The target is the DUF4240 domain-containing protein, and the binder is an 83-residue minibinder. Everything here, the structures as well as the effects of each change, comes from computation on modelled interfaces, and none of it has been measured in an experiment.

Target sequence: MGYWGYFVVARSERPLAELTALQGVRDQLTLHEQRAGGWQVWECPGGGDATQDVGSMNALALETGAPALFGYVMDSDCVVVEAAGPESGAWTTCLARGAMAAYMGGDDLTLEDYFLEPRDAAERAVAWAAEAGRDVPDEPLIEVLTADPDPFAEALFFRLLDGLGVEQPPQ
Starting binder sequence: REKREGQSSELEEFESEKSILYEVRVYLNGKLEKTIYLNIDKETEELEQKIYDKNGNLVFEKTTKASKQRAKHLAKTIYRIYR

Predicted structure:
């Protein structure tokens, strides 16, 4: 049995669990990691109570004034990604697309009804990073967006953060 | 997928003795745009997905094998994609 759960990523001087946009899930969130530049990664192992909703990344981005990112990990096999920038708006994509296709019961064409394809997602990711003040190349982003898990899909989510310029803390 | 202005969604769950049905209704500017059904048989673990357009036409249908946990998380994912 792999990991089921989600991560919320945003830039804020306040703990994300204290923000209005995340109030509905405040008690379900645990700080997972602080990254450079005021970035925080919060985790909800198991994905939380089915009756509670993490809310939109668009609302979180508007409240913080910086881009926001959400990753929902399904059995360590794949990740649903929801992202938003205050100016560029919201979009969805996925990581580990082969495994995601198996979950959706279709081929890659079915995925395009739900998720931006890797090149389109990378273009939106570059814009996302630019709103955070980072000029990032698209090639590493396309690589992550097309990669298989190695060995777990949640690792791809953190590689995506690296590619977005959401840097790990020093050392 | 790009998030669209005026788009919203609703998720409902209907549980019976043998199955769980998830219904995701997608709206654009308050009008129904599509309906997505996920029905998971608890004993056989057969997951039936059906998608109907705004006119009620069936435009997608597939049956796969899935656990109750996977079916639930898939329904929640579709809901989030369209909300």
């Amino acid at each position: 049995m792999g990991y089921w759960g989600y991560f919320v990523v945003a830039r804020s001087e306040r703990p994300l669990a204290e923000l209005t946009a995340l109030q509905g899930v405040r008690d379900q969130l645990t700080l997972h990691e602080q990254r450079a530049g005021g970035w925080q990664v919060w985790e909800c192992p198991g994905g939380g109570d089915a009756t509670q909703d993490v809310g939109s990344m668009n609302a979180l981005a508007l409240e913080t004034g910086a881009p926001a990112l959400f990753g929902y990990v399904m059995d360590s096999d794949c990740v649903v990604v929801e992202a938003a920038g205050p100016e560029s708006g919201a979009w969805t994509t996925c990581l580990a697309r082969g495994a995601m296709a198996a979950y959706m019961g279709g081929d890659d064409l079915t995925l395009e009804d739900y998720f931006l394809e890797p090149r389109d997602a990378a273009e939106r990711a570059v814009a996302w990073a630019a709103e955070a003040g980072r000029d990032v190349p698209d090639e590493p982003l396309i690589e992550v967006l097309t990669a298989d898990p190695d060995p777990f899909a949640e690792a791809l989510f953190f590689r995506l953060l690296d590619g977005l310029g959401v840097e790990q803390p020093p050392q | 997928r790009e998030k669209r202005e005026g788009q919203s969604s609703e998720l409902e769950e209907f549980e019976s003795e043998k199955s769980i049905l998830y219904e995701v209704r997608v709206y654009l500017n308050g009008k129904l745009e599509k309906t997505i059904y996920l029905n998971i048989d608890k004993e056989t673990e057969e997951l039936e997905q059906k998608i109907y357009d705004k006119n009620g036409n069936l435009v997608f249908e597939k049956t796969t094998k899935a656990s109750k946990q996977r079916a639930k998380h898939l329904a929640k994912t579709i809901y989030r994609i369209y909300r």

### Trial 1: Gln49→Tyr

Q: Gln49 lies on a strand of the binder. Its side chain hydrogen-bonds to the backbone of the target's Met104 and also to the target's Tyr114. The starting design is the current lead. Is Gln49→Tyr a neutral change as far as predicted binding goes?

A: Yes, it is predicted to be neutral, so Gln49 stays. Tyr49 keeps the hydrogen bond to Tyr114 but loses the one to Met104's backbone. Nearby, the binder's Leu74 now packs against the target's Tyr103. The likely reading is that the loss and the gain roughly cancel.

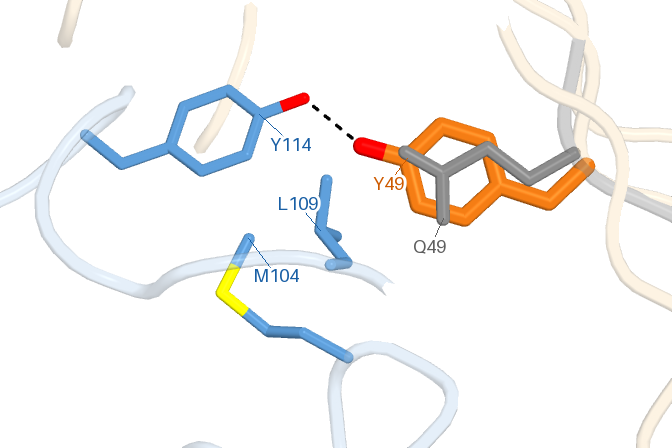
Gln49→Tyr beside the target's Met104, Leu109 and Tyr114, with the old side chain in gray, the new one in orange and the target's residues in blue. Only one of the repeated predictions is pictured each time, with dashes for its possible hydrogen bonds; the text goes by what most predictions agree on, which may be fewer bonds.

### Trial 2: Lys72→Glu, Arg80→Leu, Ile81→Val and Arg83→Glu

Q: These four substitutions fall on the binder's C-terminal helix and the tail after it. Lys72 rests on the target's Ala50. Arg80 forms a salt bridge with Asp53 and packs on Phe70. Ile81 packs on Tyr114 and Phe115. Arg83 forms a salt bridge with Asp53, hydrogen-bonds to the backbone of Gly55 and packs on that residue too. Assuming this variant were built, would it beat the current lead at binding the target?

A: Probably not; it is predicted to fall short, and the lead is unchanged. Leu80 turns to the target's Tyr6, Tyr72 and Val80, while Val81 keeps its old partners. Glu72 still touches Ala50 and hydrogen-bonds to its backbone. Both salt bridges to Asp53 are gone, and Glu83 now sits close to Asp53 and Glu82. Repulsion between like charges probably contributes, though the four changes can't be separated.

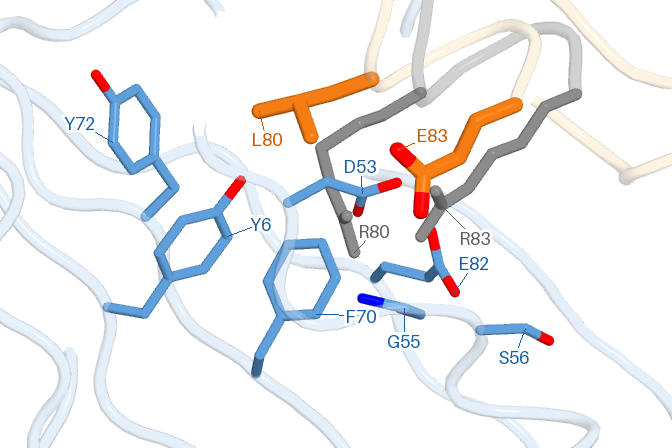
Arg80→Leu and Arg83→Glu near the target's Tyr6, Asp53, Gly55, Ser56, Phe70, Tyr72 and Glu82.

### Trial 3: Asn39→Glu, Gln49→Ile, Lys62→Asn and Thr77→Val

Q: Asn39, on a strand, has no steady contact with the target. Gln49 makes its two hydrogen bonds, to Met104's backbone and to Tyr114. Lys62, on another strand, packs on Gly105 and hydrogen-bonds to its backbone. Thr77, on the helix, packs on Val80. Judge the variant with all four substitutions: does predicted binding to the target drop?

A: Yes, it is predicted to drop, and the lead stands. Val77 gains contact with the target's Tyr72, but Ile49 has no steady contact at all, and Asn62 keeps only its packing on Gly105. Ile has no polar group to replace the hydrogen bonds of Gln49, which may be part of the cost. The trial doesn't isolate any one change.

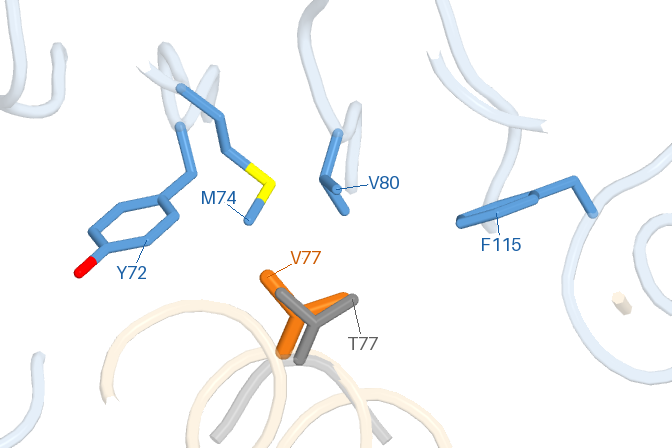
Thr77→Val near the target's Tyr72, Met74, Val80 and Phe115.

### Trial 4: Lys3→Glu

Q: Lys3 sits in the binder's N-terminal loop. Its backbone pairs with the backbone of the target's Ala90, and its side chain packs on Ala90 and Glu82. I would like to ask, if you don't mind, whether Lys3→Glu is bad news for the predicted binding of the binder.

A: Yes, it's bad news, and by a large margin in the prediction. Lys3 remains. The modelling no longer settles on a trustworthy placement of the binder, so there are no new contacts to read. A plausible reason is charge: a positive side chain near the target's Glu82 becomes a negative one.

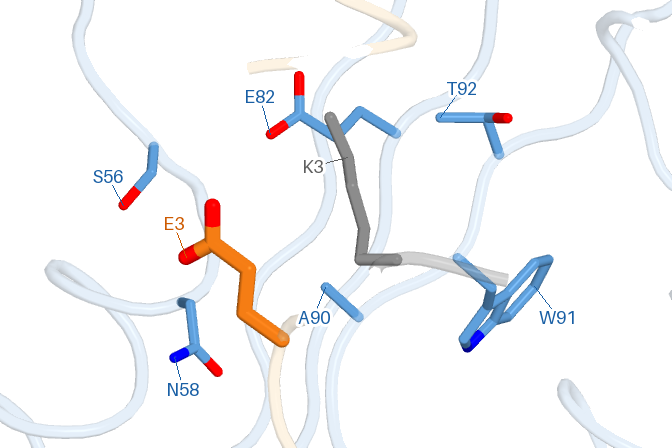
Lys3→Glu, laid onto the earlier design's pose, near the target's Ser56, Asn58, Glu82, Ala90, Trp91 and Thr92.

### Trial 5: Arg70→Met

Q: Arg70, on the helix, packs on the target's Trp4 and Tyr103 and forms salt bridges with Asp75 and Asp77. Assume Arg70→Met were introduced. Is binding to the target predicted to drop?

A: No, it's predicted to rise, and by a lot. Met70 is carried forward in a new lead. It gives up both salt bridges but still packs on Trp4 and Tyr103, and adds Met74. The binder's Leu74 now also reaches Met74 and Tyr103, and Ile78 reaches Met104. An uncharged, greasy side chain probably suits this aromatic and methionine-rich patch better than Arg does.

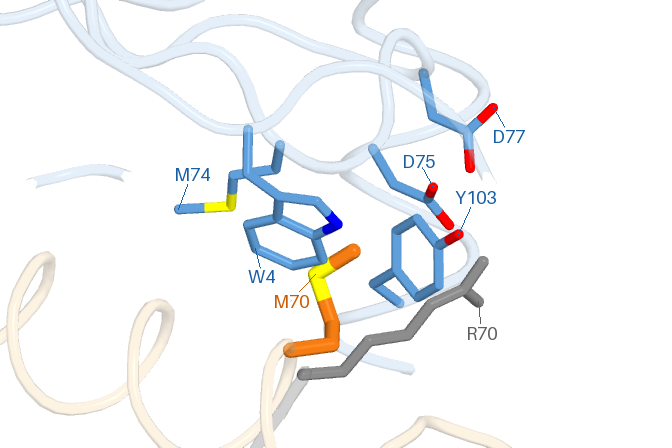
Arg70→Met near the target's Trp4, Met74, Asp75, Asp77 and Tyr103.

### Trial 6: Gln49→Lys, Lys65→Val, Gln69→Tyr and Ile78→Tyr

Q: In the current lead, Gln49 hydrogen-bonds to Met104's backbone and to Tyr114. Lys65, on a strand, only grazes Tyr103. On the helix, Gln69 packs on Trp4, and Ile78 packs on Met104 and Tyr114. Is this set of substitutions a neutral change as far as predicted binding goes?

A: No, it's predicted to be strongly detrimental, so none of the four is kept. Tyr69 and Tyr78 hold the same partners as the residues they replace. Lys49, however, is left with little more than a brush against Met104, and Val65 has no steady contact. The lost hydrogen bonds at position 49 may matter, but the contacts don't fully explain so large a fall, and the blame can't be assigned.

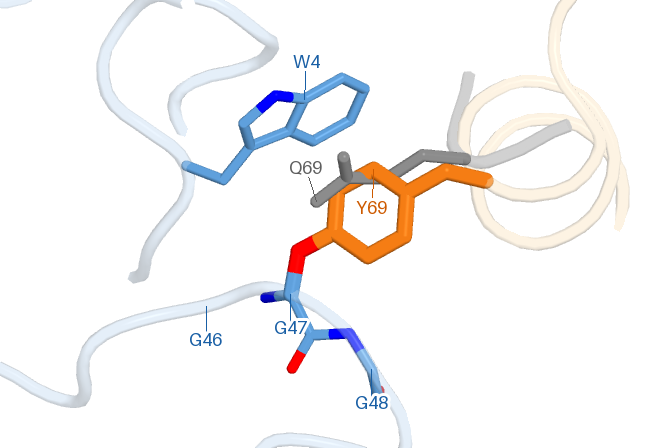
Gln69→Tyr near the target's Trp4, Gly46, Gly47 and Gly48.

### Trial 7: Arg83→Asp

Q: Arg83 is the binder's last residue. It forms a salt bridge with the target's Asp53, hydrogen-bonds to the backbone of Gly55 and packs on Gly55. Assuming the Arg83→Asp variant were built, would it beat the current lead at binding the target?

A: Probably not; it is predicted to fall far short, and Arg83 stays. The model gives no dependable position for the binder, so the new contacts are unknown. The substitution puts a negative charge where a positive one had faced Asp53, and that reversal is the likely problem.

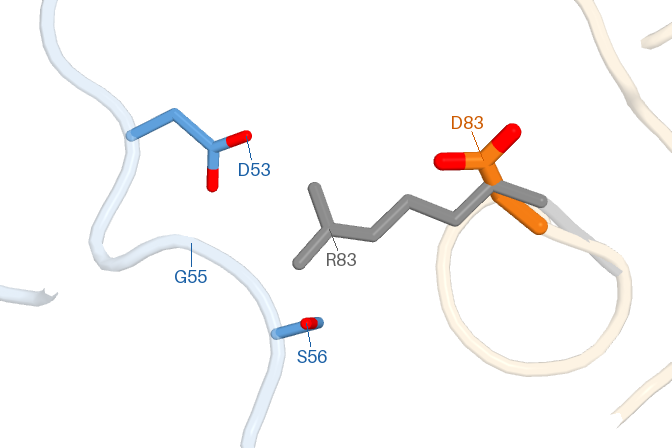
Arg83→Asp, laid onto the earlier design's pose, near the target's Asp53, Gly55 and Ser56.

### Trial 8: Arg1→His

Q: Arg1 opens the N-terminal loop. Its backbone hydrogen-bonds with the target's Thr92, and its side chain lies against Tyr114. Judge the Arg1→His variant: does predicted binding to the target drop?

A: No, it climbs in the prediction, and His1 joins the lead. The contacts with Thr92 and Tyr114 remain, and the binder's backbone now also pairs with that of Tyr114. Next door, Glu2 begins to pack on Leu116. His is smaller than Arg and aromatic, which may suit a place beside Tyr114.

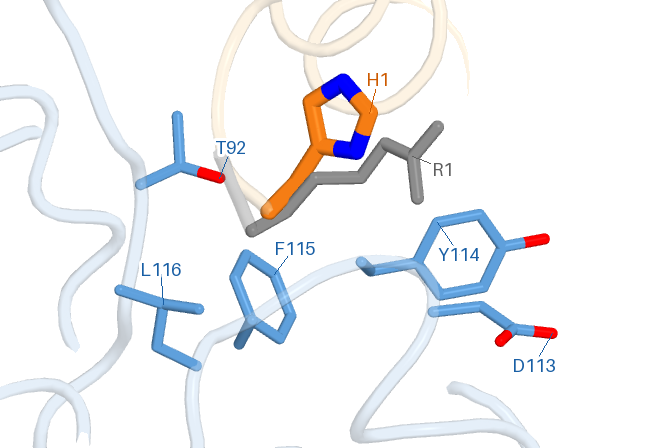
Arg1→His near the target's Thr92, Asp113, Tyr114, Phe115 and Leu116.

### Trial 9: Glu2→Val, Gln69→Glu, His73→Pro and Lys76→Ile

Q: Glu2, in the N-terminal loop, forms a salt bridge with Arg124 and packs on Arg124 and Leu116. The other three residues lie on the helix. Gln69 packs on Trp4, His73 packs on Trp4 and Tyr72 and hydrogen-bonds to Tyr72, and Lys76 hydrogen-bonds to the backbone of Ala50. I would like to ask, if you don't mind, whether these four substitutions together are bad news for the predicted binding of the binder.

A: No, they're good news: the prediction improves, and all four enter the lead. Val2 keeps its packing on Leu116 and Arg124 without the salt bridge. Pro73 packs on Trp4, Tyr72 and Gly48, and Ile76 on Asp49 and Gln52. Glu69 is only loosely in touch with Met1 and Trp4. The added packing may help, but the gain belongs to the group, not to any one member.

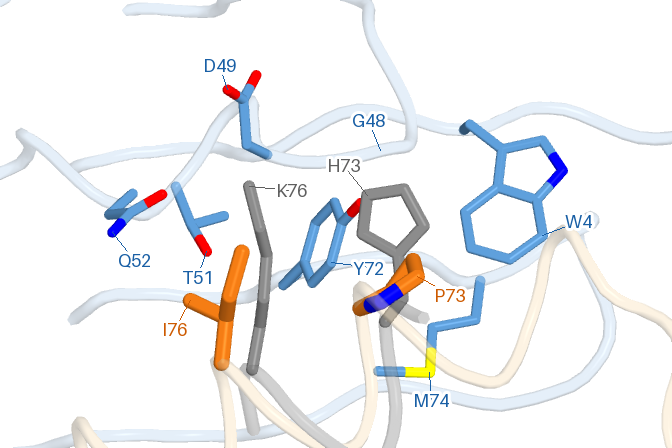
His73→Pro and Lys76→Ile near the target's Trp4, Gly48, Asp49, Thr51, Gln52, Tyr72 and Met74.

### Trial 10: Lys3→Met

Q: In the current lead, Lys3 pairs with Ala90 through its backbone and packs on that same residue. Assume Lys3→Met were introduced. Is binding to the target predicted to drop?

A: No, it's predicted to stay level, so Lys3 is retained. Met3 keeps the backbone pairing and the packing on Ala90, and also touches the target's Asn58. The position seems not to need a positive charge, since a neutral side chain does as well.

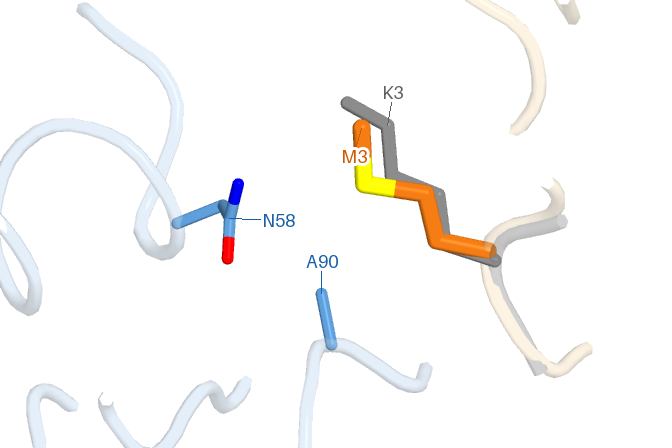
Lys3→Met near the target's Asn58 and Ala90.

### Trial 11: Ala66→Met, Glu69→Arg, Arg80→Met and Arg83→Tyr

Q: Ala66, in a loop, and Glu69, on the helix, make only faint contact, with Tyr103 and with Met1 and Trp4 respectively. Arg80 does much more: it forms a salt bridge with Glu82, hydrogen-bonds to the backbones of Thr51 and Val54, and packs on Thr51, Val54, Phe70 and Glu82. Arg83 hydrogen-bonds to the backbones of Val54 and Gly55 and packs on Ser56. Is this set a neutral change as far as predicted binding goes?

A: No, it's predicted to be severely detrimental, and the lead is untouched. Met66 now packs on Tyr103, and Arg69 gains a salt bridge with Asp75. Met80 keeps only its packing on Thr51 and Phe70, while Tyr83 packs on Gly55 and Ser56. Both arginines lose their hydrogen bonds to the target, a likely part of the cost, though the four changes remain tangled.

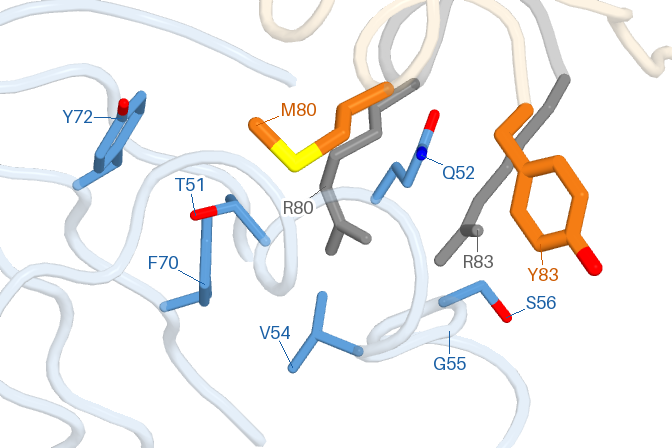
Arg80→Met and Arg83→Tyr near the target's Thr51, Gln52, Val54, Gly55, Ser56, Phe70 and Tyr72.

### Trial 12: Val2→Thr

Q: Val2, in the N-terminal loop, packs on the target's Leu116 and Arg124. Assuming the Val2→Thr variant were built, would it beat the current lead at binding the target?

A: Probably not; the two are predicted to be even, and Val2 remains. Thr2 loses the contact with Leu116 but hydrogen-bonds to Arg124 while still packing on it. A polar contact seems to make up for a greasy one here.

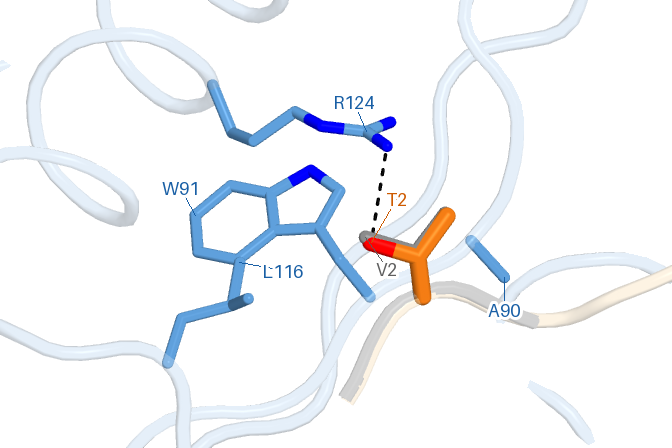
Val2→Thr near the target's Ala90, Trp91, Leu116 and Arg124.

### Trial 13: Lys3→Ala, Glu69→Val, Met70→Leu and Ile76→Thr

Q: Lys3 pairs with Ala90 and packs on it. On the helix, Glu69 makes faint contact with Met1 and Trp4, Met70 packs on Trp4, Met74 and Tyr103, and Ile76 packs on Asp49 and Gln52. Judge the variant carrying all four substitutions: does predicted binding to the target drop?

A: Yes, it drops in the prediction, and the lead holds. Ala3 keeps both contacts with Ala90, and Val69 stays loosely placed. Leu70 loses Met74, and Thr76 merely grazes Thr51. Less greasy packing along the helix is a reasonable suspect, but the trial can't say which change matters most.

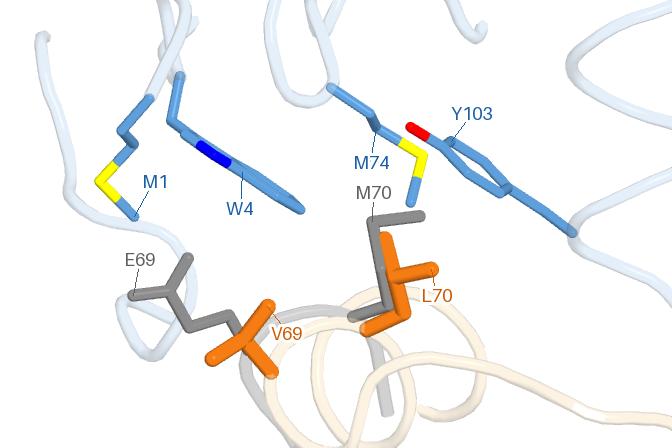
Met70→Leu and Glu69→Val near the target's Met1, Trp4, Met74 and Tyr103.

### Trial 14: Pro73→Ser

Q: Pro73, on the helix, packs on the target's Trp4, Gly48 and Tyr72. I would like to ask, if you don't mind, whether Pro73→Ser is bad news for the predicted binding of the binder.

A: It's neither good nor bad; the prediction barely moves, and Pro73 stays. Ser73 hydrogen-bonds to Tyr72 and to the backbone of Gly48, and packs on Tyr72 and Met74. It no longer touches Trp4, though the binder's Glu69 now packs there. New polar contacts probably offset the lost packing.

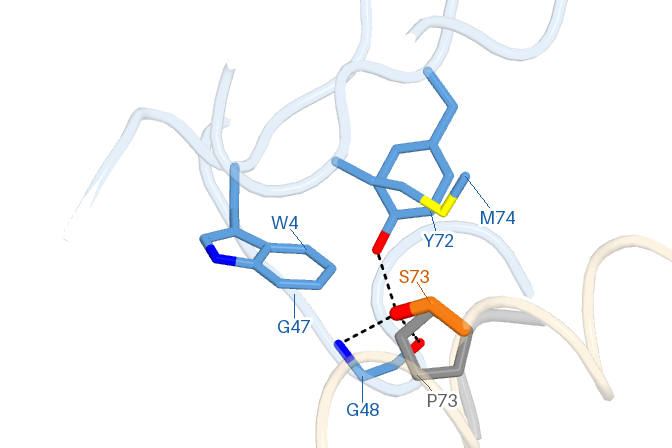
Pro73→Ser near the target's Trp4, Gly47, Gly48, Tyr72 and Met74.

### Trial 15: Ile78→Lys

Q: Ile78, on the helix, packs on the target's Met104 and Tyr114. Assume Ile78→Lys were introduced. Is binding to the target predicted to drop?

A: Yes, it's predicted to drop, and steeply, so Ile78 is kept. The model finds no reliable placement for this variant, which leaves no contacts to compare. The likely reason is that a charged side chain fits poorly where a greasy one had been packed against Met104 and Tyr114.

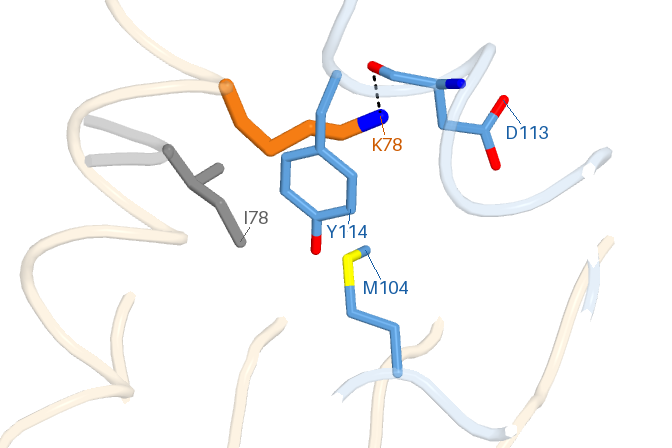
Ile78→Lys near the target's Met104, Asp113 and Tyr114.

### Trial 16: Lys3→Ile

Q: Lys3 still pairs with Ala90 by backbone and packs on it. Is Lys3→Ile a neutral change as far as predicted binding goes?

A: Yes, it's predicted to be neutral, and Lys3 stays. Ile3 keeps both contacts with Ala90. Elsewhere, the binder's Lys72 loses its packing on Gly48, and Arg80 its packing on Glu82. As the backbone pairing doesn't depend on the side chain, an uncharged residue is probably easy to accept here.

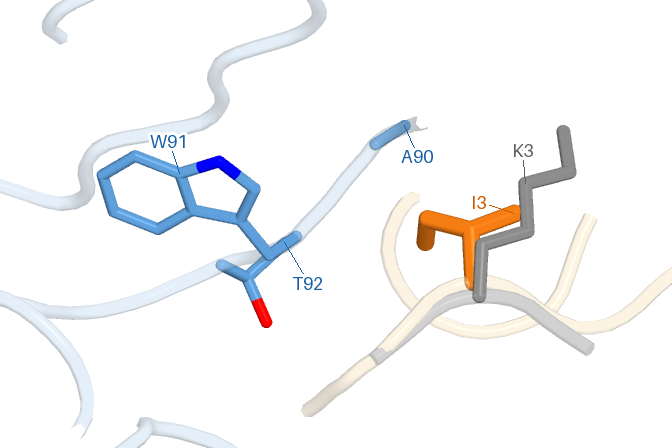
Lys3→Ile near the target's Ala90, Trp91 and Thr92.

### What this target wants from a binder

The best design overall is the lead set in Trial 9. It carries His1, Val2, Glu69, Met70, Pro73 and Ile76, and is predicted to be far better than the start.

Final binder sequence: HVKREGQSSELEEFESEKSILYEVRVYLNGKLEKTIYLNIDKETEELEQKIYDKNGNLVFEKTTKASKEMAKPLAITIYRIYR

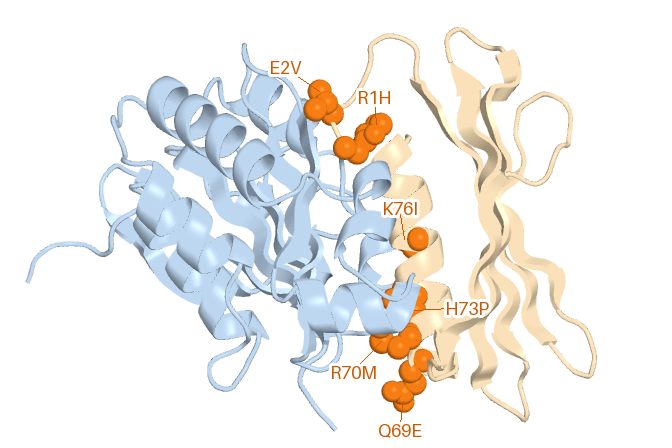
The whole final complex, with the target in pale blue, the binder in pale orange and the side chains that differ from the start shown as orange spheres.

The predictions favor a greasy helix face. Position 70 wants an uncharged, hydrophobic side chain against Trp4, Met74 and Tyr103; Met is the clearest gain, while Leu appears only in a losing group. Position 78 should stay hydrophobic against Met104 and Tyr114, and Lys is to be avoided there. Ile76 and Pro73 came in with a winning group, so their own shares are unknown, and Ser does as well as Pro at 73.

At the N-terminus, His1 is favored beside Tyr114. Position 2 accepts Val or Thr. Position 3 accepts Lys, Met or Ile while its backbone pairs with Ala90, but not Glu, with the target's Glu82 close by.

At the helix's end, the predictions favor keeping Arg83 and avoiding acidic residues near Asp53. Arg80 looks worth keeping for its polar contacts, though its replacements were tried only in groups. Gln49 can become Tyr at no predicted cost; Ile and Lys appear there only in losing groups.